The target was the Gins51 C-terminal domain-containing protein from Pyrobaculum: MIEKLRLWLLAEINSRVLSDPPFNSYAEIAEQYVKELQNSPLPQSLQDQIKEHISSTLLTIMELRLRKIIWELSQGREPSRVTAEEERLIRPIVKIRHAGVQKKRAQHYVVVQFLTSHPAIVTEDFVQIGPFSRGDLAKLPLRDAKDLEERGVARRFLGA

The starting minibinder was: SFLEFLSKKSRKKFYKAILSLIIKYPEYKSSFLDFIDILFEAGGDPSSEEAKKEFYEEYDKIV

Computed backbone of the complex, before any changes:
Amino acid sequence: MIEKLRLWLLAEINSRVLSDPPFNSYAEIAEQYVKELQNSPLPQSLQDQIKEHISSTLLTIMELRLRKIIWELSQGREPSRVTAEEERLIRPIVKIRHAGVQKKRAQHYVVVQFLTSHPAIVTEDFVQIGPFSRGDLAKLPLRDAKDLEERGVARRFLGA
Amino acid sequence: SFLEFLSKKSRKKFYKAILSLIIKYPEYKSSFLDFIDILFEAGGDPSSEEAKKEFYEEYDKIV
């Protein structure tokens, strides 16, 4: 069980493409681990340490895979060799692409975070977005973002 | 559920990774939130609700 995950992690580290997952879903992995640990003669404190190690390994795998999935989507491809949860993430993005061609603009876009709830707005490129709740992120044309900042409704988000 | 399996430390590290992806790709925000909800949903028990609360607390800290 632990060795299977370590091999999967190594495969994801050593490749820019998604590896075949050894399980159908992350929930399946979690169920399998719970059953295997419950049937183990190991002390509870050691079971907890193994659980933490496995959890950390799975999170690293998930992060690597999510980055590869986003890369594939950014290249106009539909990722394959995905878990059930990853398919649920991908499906709406692919559906939106089929519904319309995303047009690139020469305009500079910035990300803001809303400091308060706000009704839907129409951006200068005539896209209706929102409504928004406190904490929501939105990618907006620079002019719209500056306008929201000046009114104290949102602030520039300086993430990567 | 998968998230019941995680420690609080490991959950916070994962939340930060997901939030960094939301920041970089805000057009995919709803898909990332659905992914989190699917991972949290596995049972609807109190630990799943606590995990969901923890994620949105970290999300609100980005303000």
């Amino acid at each position: 069980m632990i060795e299977k995950l370590r091999l999967w992690l190594l495969a994801e580290i050593n490749s820019r493409v998604l590896s075949d997952p050894p399980f159908n879903s992350y929930a399946e992995i979690a169920e399998q681990y719970v059953k295997e640990l419950q049937n183990s003669p190991l002390p509870q404190s050691l079971q907890d340490q193994i659980k933490e190690h496995i959890s950390s390994t799975l999170l690293t795998i998930m992060e690597l895979r999510l980055r590869k999935i986003i890369w594939e989507l950014s290249q106009g491809r539909e990722p394959s060799r995905v878990t059930a949860e990853e398919e649920r993430l991908i499906r709406p993005i692919v559906k939106i692409r089929h519904a319309g061609v995303q047009k690139k603009r020469a305009q500079h876009y910035v990300v803001v975070q809303f400091l308060t709830s706000h009704p839907a707005i129409v951006t200068e490129d005539f896209v209706q977005i929102g409504p928004f709740s406190r904490g929501d992120l939105a990618k907006l044309p620079l002019r719209d973002a500056k306008d929201l900042e000046e009114r104290g409704v949102a602030r520039r988000f300086l993430g990567a | 559920s998968f998230l019941e399996f995680l420690s609080k430390k490991s959950r916070k590290k994962f939340y930060k990774a997901i939030l960094s992806l939301i920041i970089k790709y805000p057009e995919y925000k709803s898909s990332f939130l659905d992914f989190i909800d699917i991972l949290f949903e596995a049972g609807g028990d109190p630990s799943s609700e606590e995990a969901k609360k923890e994620f949105y607390e970290e999300y609100d800290k980005i303000v």

Nothing here was measured experimentally; every structure and binding effect was a computational prediction.

The first mutant changed binder Ser7 to Lys, yielding a protein predicted to grip the target less firmly than its parent, the best design so far. From a loop, the serine had hydrogen-bonded to target Glu52. Lysine might seem a natural partner for an acid, but it only grazed target Asp48 and Glu52, and the binder shifted, with its Phe5 now packing against target Ser55. A short, well-placed hydroxyl probably suited this spot better than a long, flexible charge.

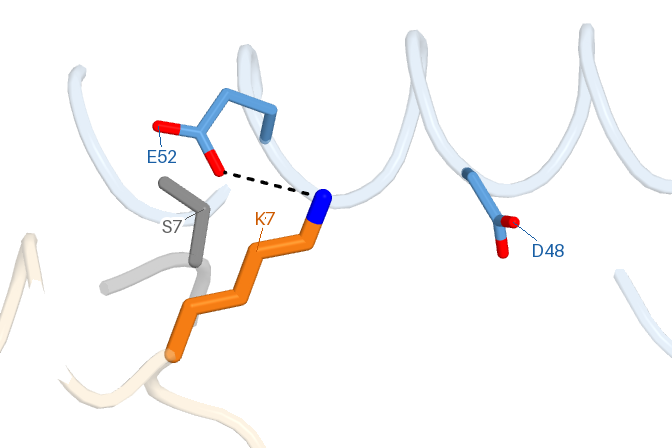
Ser7 to Lys near target Asp48 and Glu52, with the old side chain gray, the new one orange and target residues blue. The close-ups each come from a single predicted structure, whose polar contacts are dashed; the text goes by what most predictions agree on, which may be fewer bonds.

Grafting Phe5 to Glu, Leu6 to Ser, Tyr25 to Ile and Phe32 to Trp onto the parent greatly loosened its predicted grip. Phe5 had nestled among target Tyr33, Val34, Leu37, Lys51 and Ile54, Leu6 against target Ser55, and Tyr25 and Phe32 against target Ile70. No reliable pose emerged. Putting an acid into Phe5's largely greasy site was a plausible cause, though the four effects could not be separated.

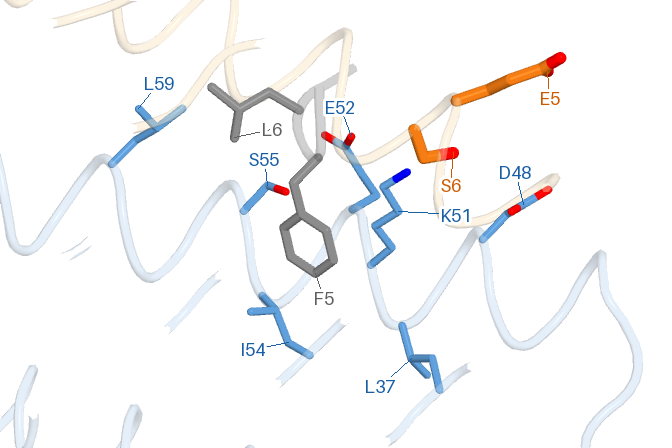
Phe5 to Glu and Leu6 to Ser, overlaid on the parent's pose near target Leu37, Lys51, Ile54 and Ser55.

The Phe35 to Asn mutant was predicted to associate far less readily than the parent. On the binder's second helix, the ring had contacted target Met62, Leu66, Glu85, Glu86 and Leu89. With asparagine there, the binder could not be placed with confidence, presumably because a small polar amide could not cover the methionine and leucines.

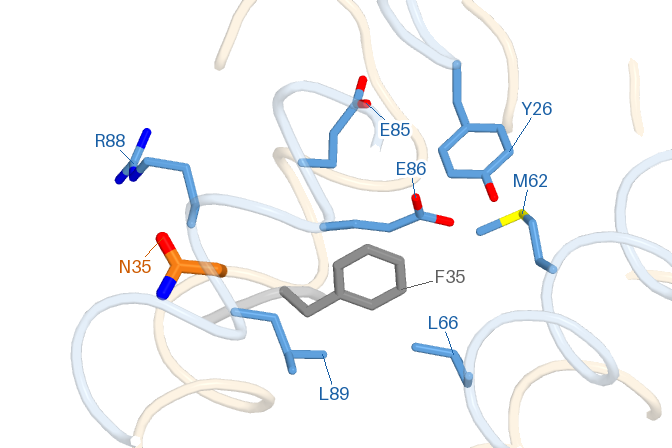
Phe35 to Asn, overlaid on the parent's pose among target Met62, Leu66 and Leu89.

For Tyr25 to Leu, Tyr28 to Gly, Ile38 to Tyr and Asp60 to Tyr together, predicted binding was sharply down. Both loop tyrosines had rested on target Ile70, with Tyr28 also reaching target Ile93. Ile38 had lain against target Glu85 and Arg88, while Asp60 had no lasting contact. The new pose was uncertain. Glycine removed a ring and may have slackened the loop, but any of the four could have contributed.

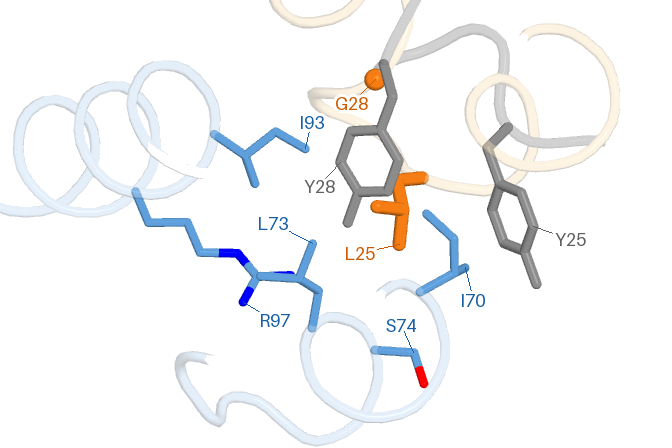
Tyr28 to Gly and Tyr25 to Leu near target Ile70, Leu73 and Ile93.

With Ser10 to Arg, Lys24 to Leu, Phe32 to Glu and Phe35 to Arg, predicted affinity was compromised. Lys24 had no steady partner, but Ser10 had hydrogen-bonded to target Glu52, and both phenylalanines had packed around target Leu89. The mutant had no dependable pose. Two charges on a formerly hydrophobic face seemed a likely burden, since burying a charge means stripping away its water.

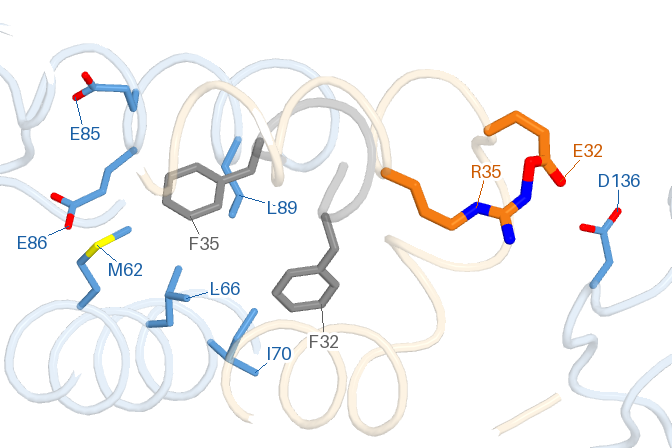
Phe35 to Arg and Phe32 to Glu, overlaid on the parent's pose near target Leu66, Ile70 and Leu89.

Ile23 to Glu yielded a binder expected to hold the target about as firmly as the parent. The pose moved, but neither side chain at this first-helix position made steady contact with the target, which probably explained why so different a residue was tolerated. The substitution was not kept.

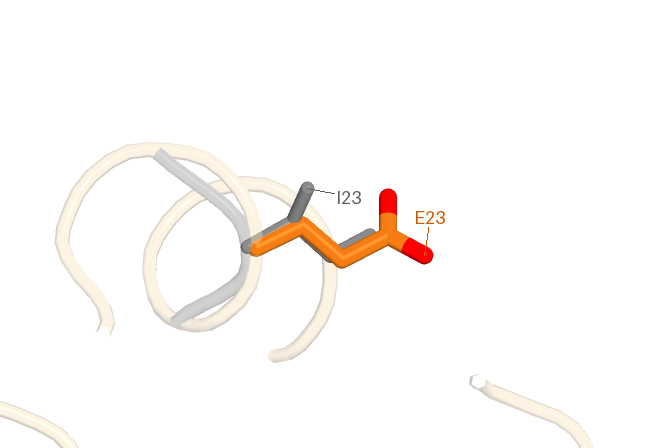
Ile23 to Glu, with the parent overlaid on the new pose and no target residue close enough to draw.

Introducing Phe35 to Glu into the parent loosened its modelled grip. The ring's packing against target Met62, Leu66 and Leu89 gave way to an uncertain pose. A carboxylate was probably a poor match both for those nonpolar residues and for the target's neighbouring acids, Glu85 and Glu86.

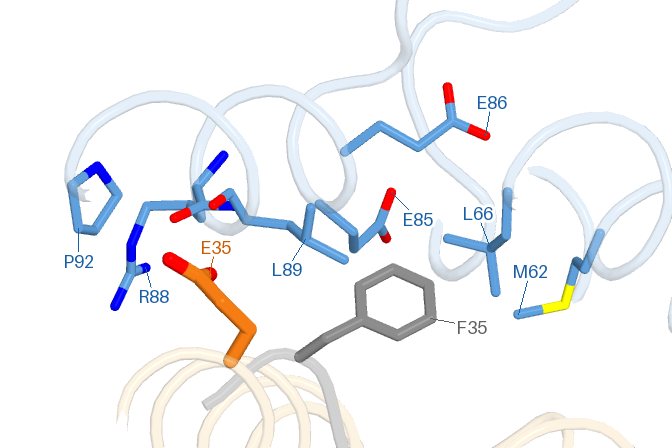
Phe35 to Glu, overlaid on the parent's pose near target Met62, Glu85, Glu86 and Leu89.

A mutant combining Lys29 to Met, Ser31 to Arg, Phe35 to Arg and Ile62 to Thr was predicted to associate much less readily than the parent. Lys29 and Ile62 had made no steady contacts. Ser31, however, had hydrogen-bonded to the backbone of target Leu89 and touched target Ile93, one helical turn from binder Phe35. No convincing pose was found; two long, charged arginines may have been too much for this closely fitting patch.

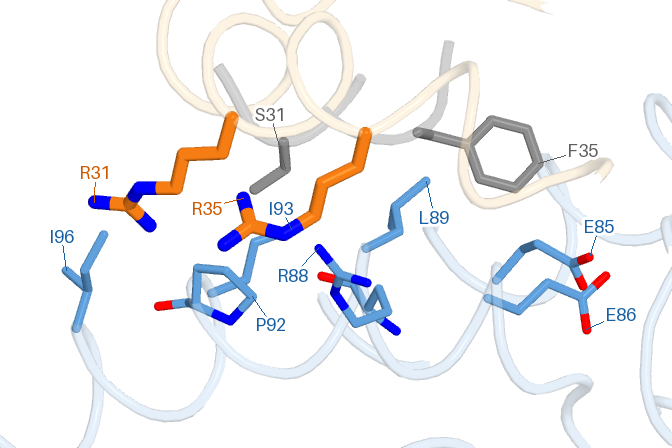
Phe35 to Arg and Ser31 to Arg, overlaid on the parent's pose near target Glu85, Leu89, Pro92 and Ile93.

The prediction for Ser10 to Glu, Leu21 to Phe, Phe35 to Ile and Tyr59 to Trp was that binding fell steeply. An acid replaced the hydrogen-bond partner of target Glu52, a bulkier residue replaced the leucine on target Leu66, and position 35 lost its ring. Tyr59 had no regular contact. Without a trustworthy pose, repulsion, crowding and lost packing all remained possible explanations.

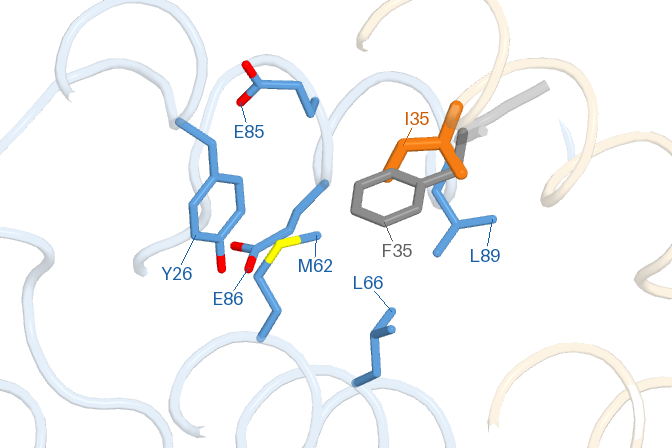
Phe35 to Ile in the combined mutant, near target Tyr26, Met62, Leu66 and Leu89.

For Phe35 to Ile alone, predicted affinity was reduced. Isoleucine kept the position hydrophobic, yet the binder still lacked a well-defined pose. Greasiness alone was apparently insufficient: the site between target Met62, Leu66 and Leu89 seemed to need the reach and flat surface of the ring.

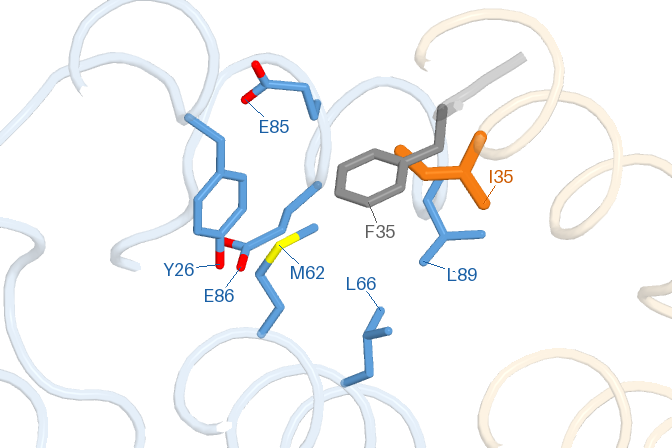
Phe35 to Ile alone, near target Met62, Leu66, Glu85 and Leu89.

Ile38 to Asn gave a binder predicted to grip about as firmly as the parent. Isoleucine had packed against target Glu85 and Arg88; asparagine kept the Arg88 contact and added a hydrogen bond to it. On this charged patch, a polar interaction plausibly made up for lost packing. The starting design remained the parent.

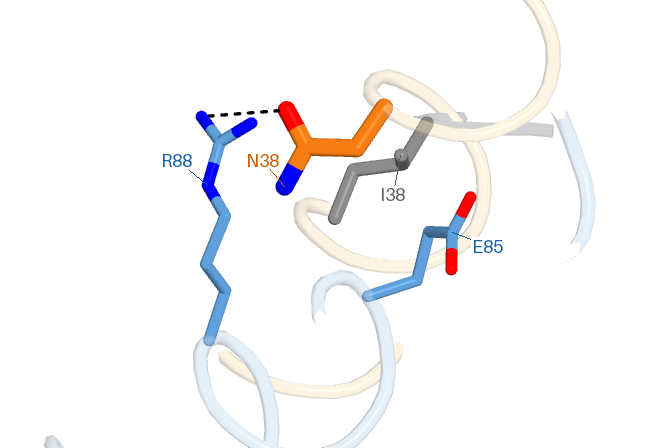
Ile38 to Asn beside target Glu85 and Arg88.

Grafting Asp45 to Ser onto the parent left its computed grip essentially unchanged. This loop position had no steady target contact before or after. The binder shifted and its Phe14 picked up target Leu66, but this brought no evident advantage, and the serine was not carried forward.

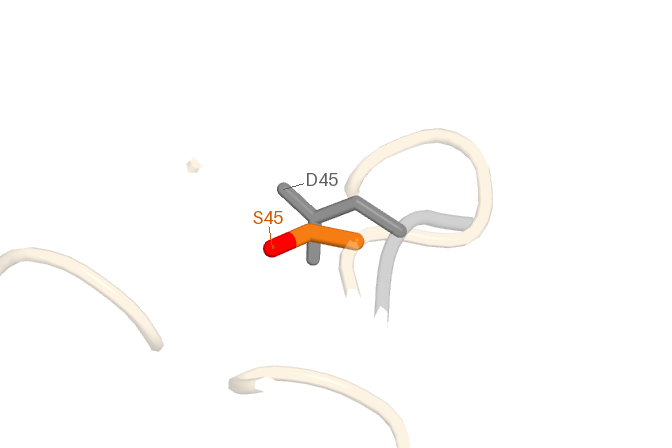
Asp45 to Ser, with the parent overlaid on the new pose and no target residue within drawing range.

The Ser30 to Glu mutant was predicted to associate more readily, and it became the parent. Neither residue at this second-helix position steadily touched the target. Instead the pose shifted: binder Leu21 reached target Ile70, binder Lys24 formed a salt bridge with target Asp144, and binder Tyr25 hydrogen-bonded to target Glu124, while binder Ala17 eased away from target Glu63. The benefit appeared indirect, and the contacts did not reveal how glutamate caused it.

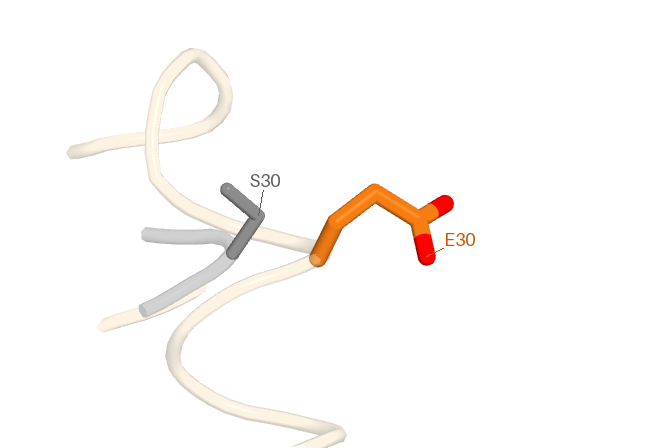
Ser30 to Glu, with no target residue close enough to draw.

For Phe5 to Trp, Leu21 to Tyr, Ile23 to Thr and Asp34 to Trp, predicted binding was far down on the new parent. Phe5 had fitted among target Ala30, Tyr33, Ile54 and Leu58, and Leu21 against target Leu66 and Ile70; the other two positions had little or no contact. The mutant's placement was unresolved. Larger side chains may have overfilled the two hydrophobic sites, though neither was tested alone.

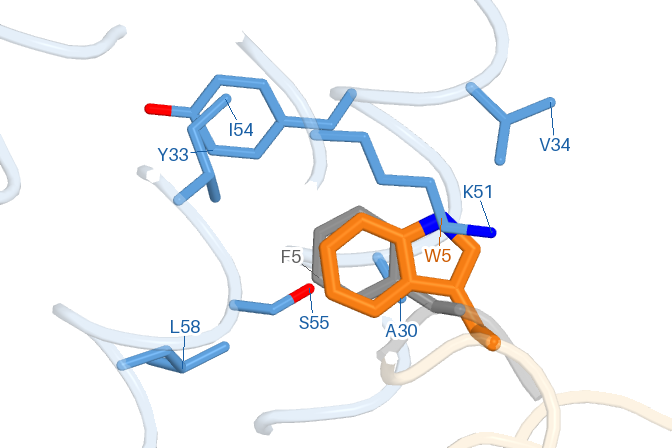
Phe5 to Trp among target Ala30, Tyr33, Ile54 and Leu58.

With Phe14 to Leu, Ala17 to Lys, Ile36 to Met and Ile38 to Ala, predicted affinity was improved, and all four passed into the parent. Where Ala17 had only brushed target Glu63, lysine packed against it and formed a salt bridge. Leu14 retained target Leu59 and Met62, Ala38 retained target Glu85 and Arg88, and position 36 still had no steady partner. Binder Phe5, Tyr28 and Phe35 gained packing against target Ser55, Leu73 and Tyr26 respectively, while binder Ser7, Leu21 and Ser31 gave up some contact. The salt bridge was an attractive explanation, but no mutant isolated it.

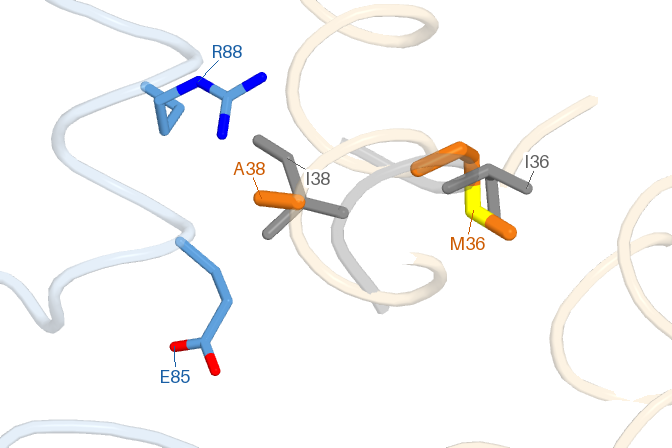
Ile38 to Ala and Ile36 to Met, with target Glu85 and Arg88.

Lys17 to Gln, Glu27 to Lys, Phe35 to Ser and Leu39 to Tyr yielded a binder predicted to grip far less firmly than the parent. Glutamine removed the charge paired with target Glu63, and Lys27 reversed one paired with target Arg105 and Arg143. Serine replaced the well-packed ring, and tyrosine added bulk beside target Glu85. No reliable pose remained. The earlier single substitutions made losing Phe35 a strong suspect, perhaps compounded by the broken salt bridges.

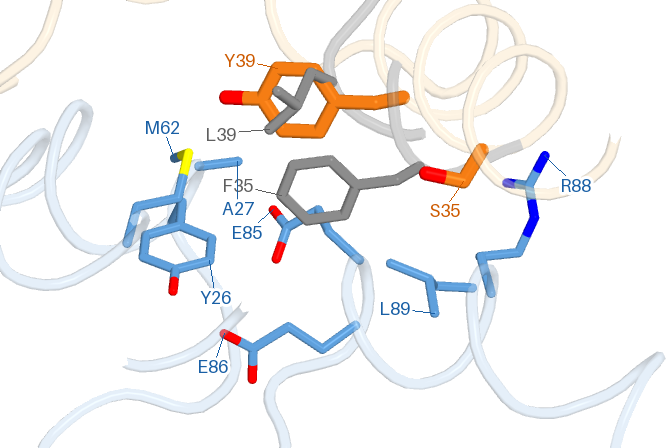
Phe35 to Ser and Leu39 to Tyr, overlaid on the parent's pose near target Tyr26, Met62, Glu85 and Leu89.

Grafting Leu3 to Met onto the parent improved its predicted grip, and the substitution was kept. Neither side chain at this loop position steadily engaged the target. Elsewhere, binder Lys17 gained packing against target Leu59, and binder Leu39 against target Tyr26. These may have helped, but their link to the methionine was unclear.

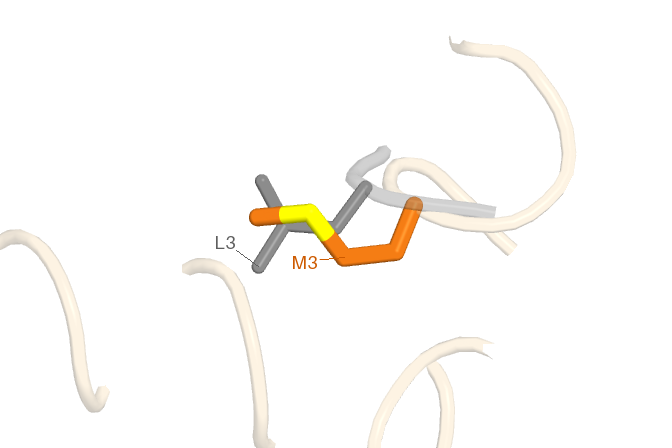
Leu3 to Met, with no target residue near enough to draw.

That mutant was the best design overall, predicted to bind far better than the start. It carried Leu3 to Met, Phe14 to Leu, Ala17 to Lys, Ser30 to Glu, Ile36 to Met and Ile38 to Ala, giving this sequence: SFMEFLSKKSRKKLYKKILSLIIKYPEYKESFLDFMDALFEAGGDPSSEEAKKEFYEEYDKIV

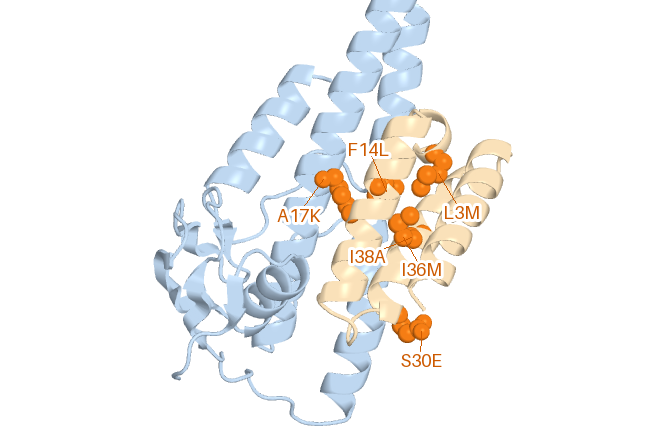
The whole final complex, with the target pale blue, the binder pale orange and side chains that differ from the start as orange spheres.

Taken together, the predictions favored a binder that covered the target's hydrophobic helical surface with closely fitting nonpolar side chains. The clearest case was binder Phe35, against target Tyr26, Met62, Leu66 and Leu89, where polar, acidic and branched aliphatic replacements each fared worse. Binder Phe5 occupied the site around target Tyr33, Ile54 and Leu58, binder Leu21 covered target Leu66, and binder Tyr25, Tyr28 and Phe32 surrounded target Ile70, although these were tested only in combinations.

Around that core, the predictions favored small hydrogen-bonding residues, with binder Ser7 and Ser10 facing target Glu52 and binder Ser31 facing the backbone of target Leu89, and probably a positive charge at binder position 17 opposite target Glu63. Binder position 14 accepted leucine and position 38 accepted smaller or polar residues, while Glu30 and Met3 helped without steady contacts of their own. The changes to avoid, on these predictions, were losing the Phe35 ring, trading Ser7 for a long charged residue, putting charges on the hydrophobic face and, less certainly, enlarging side chains that already fitted.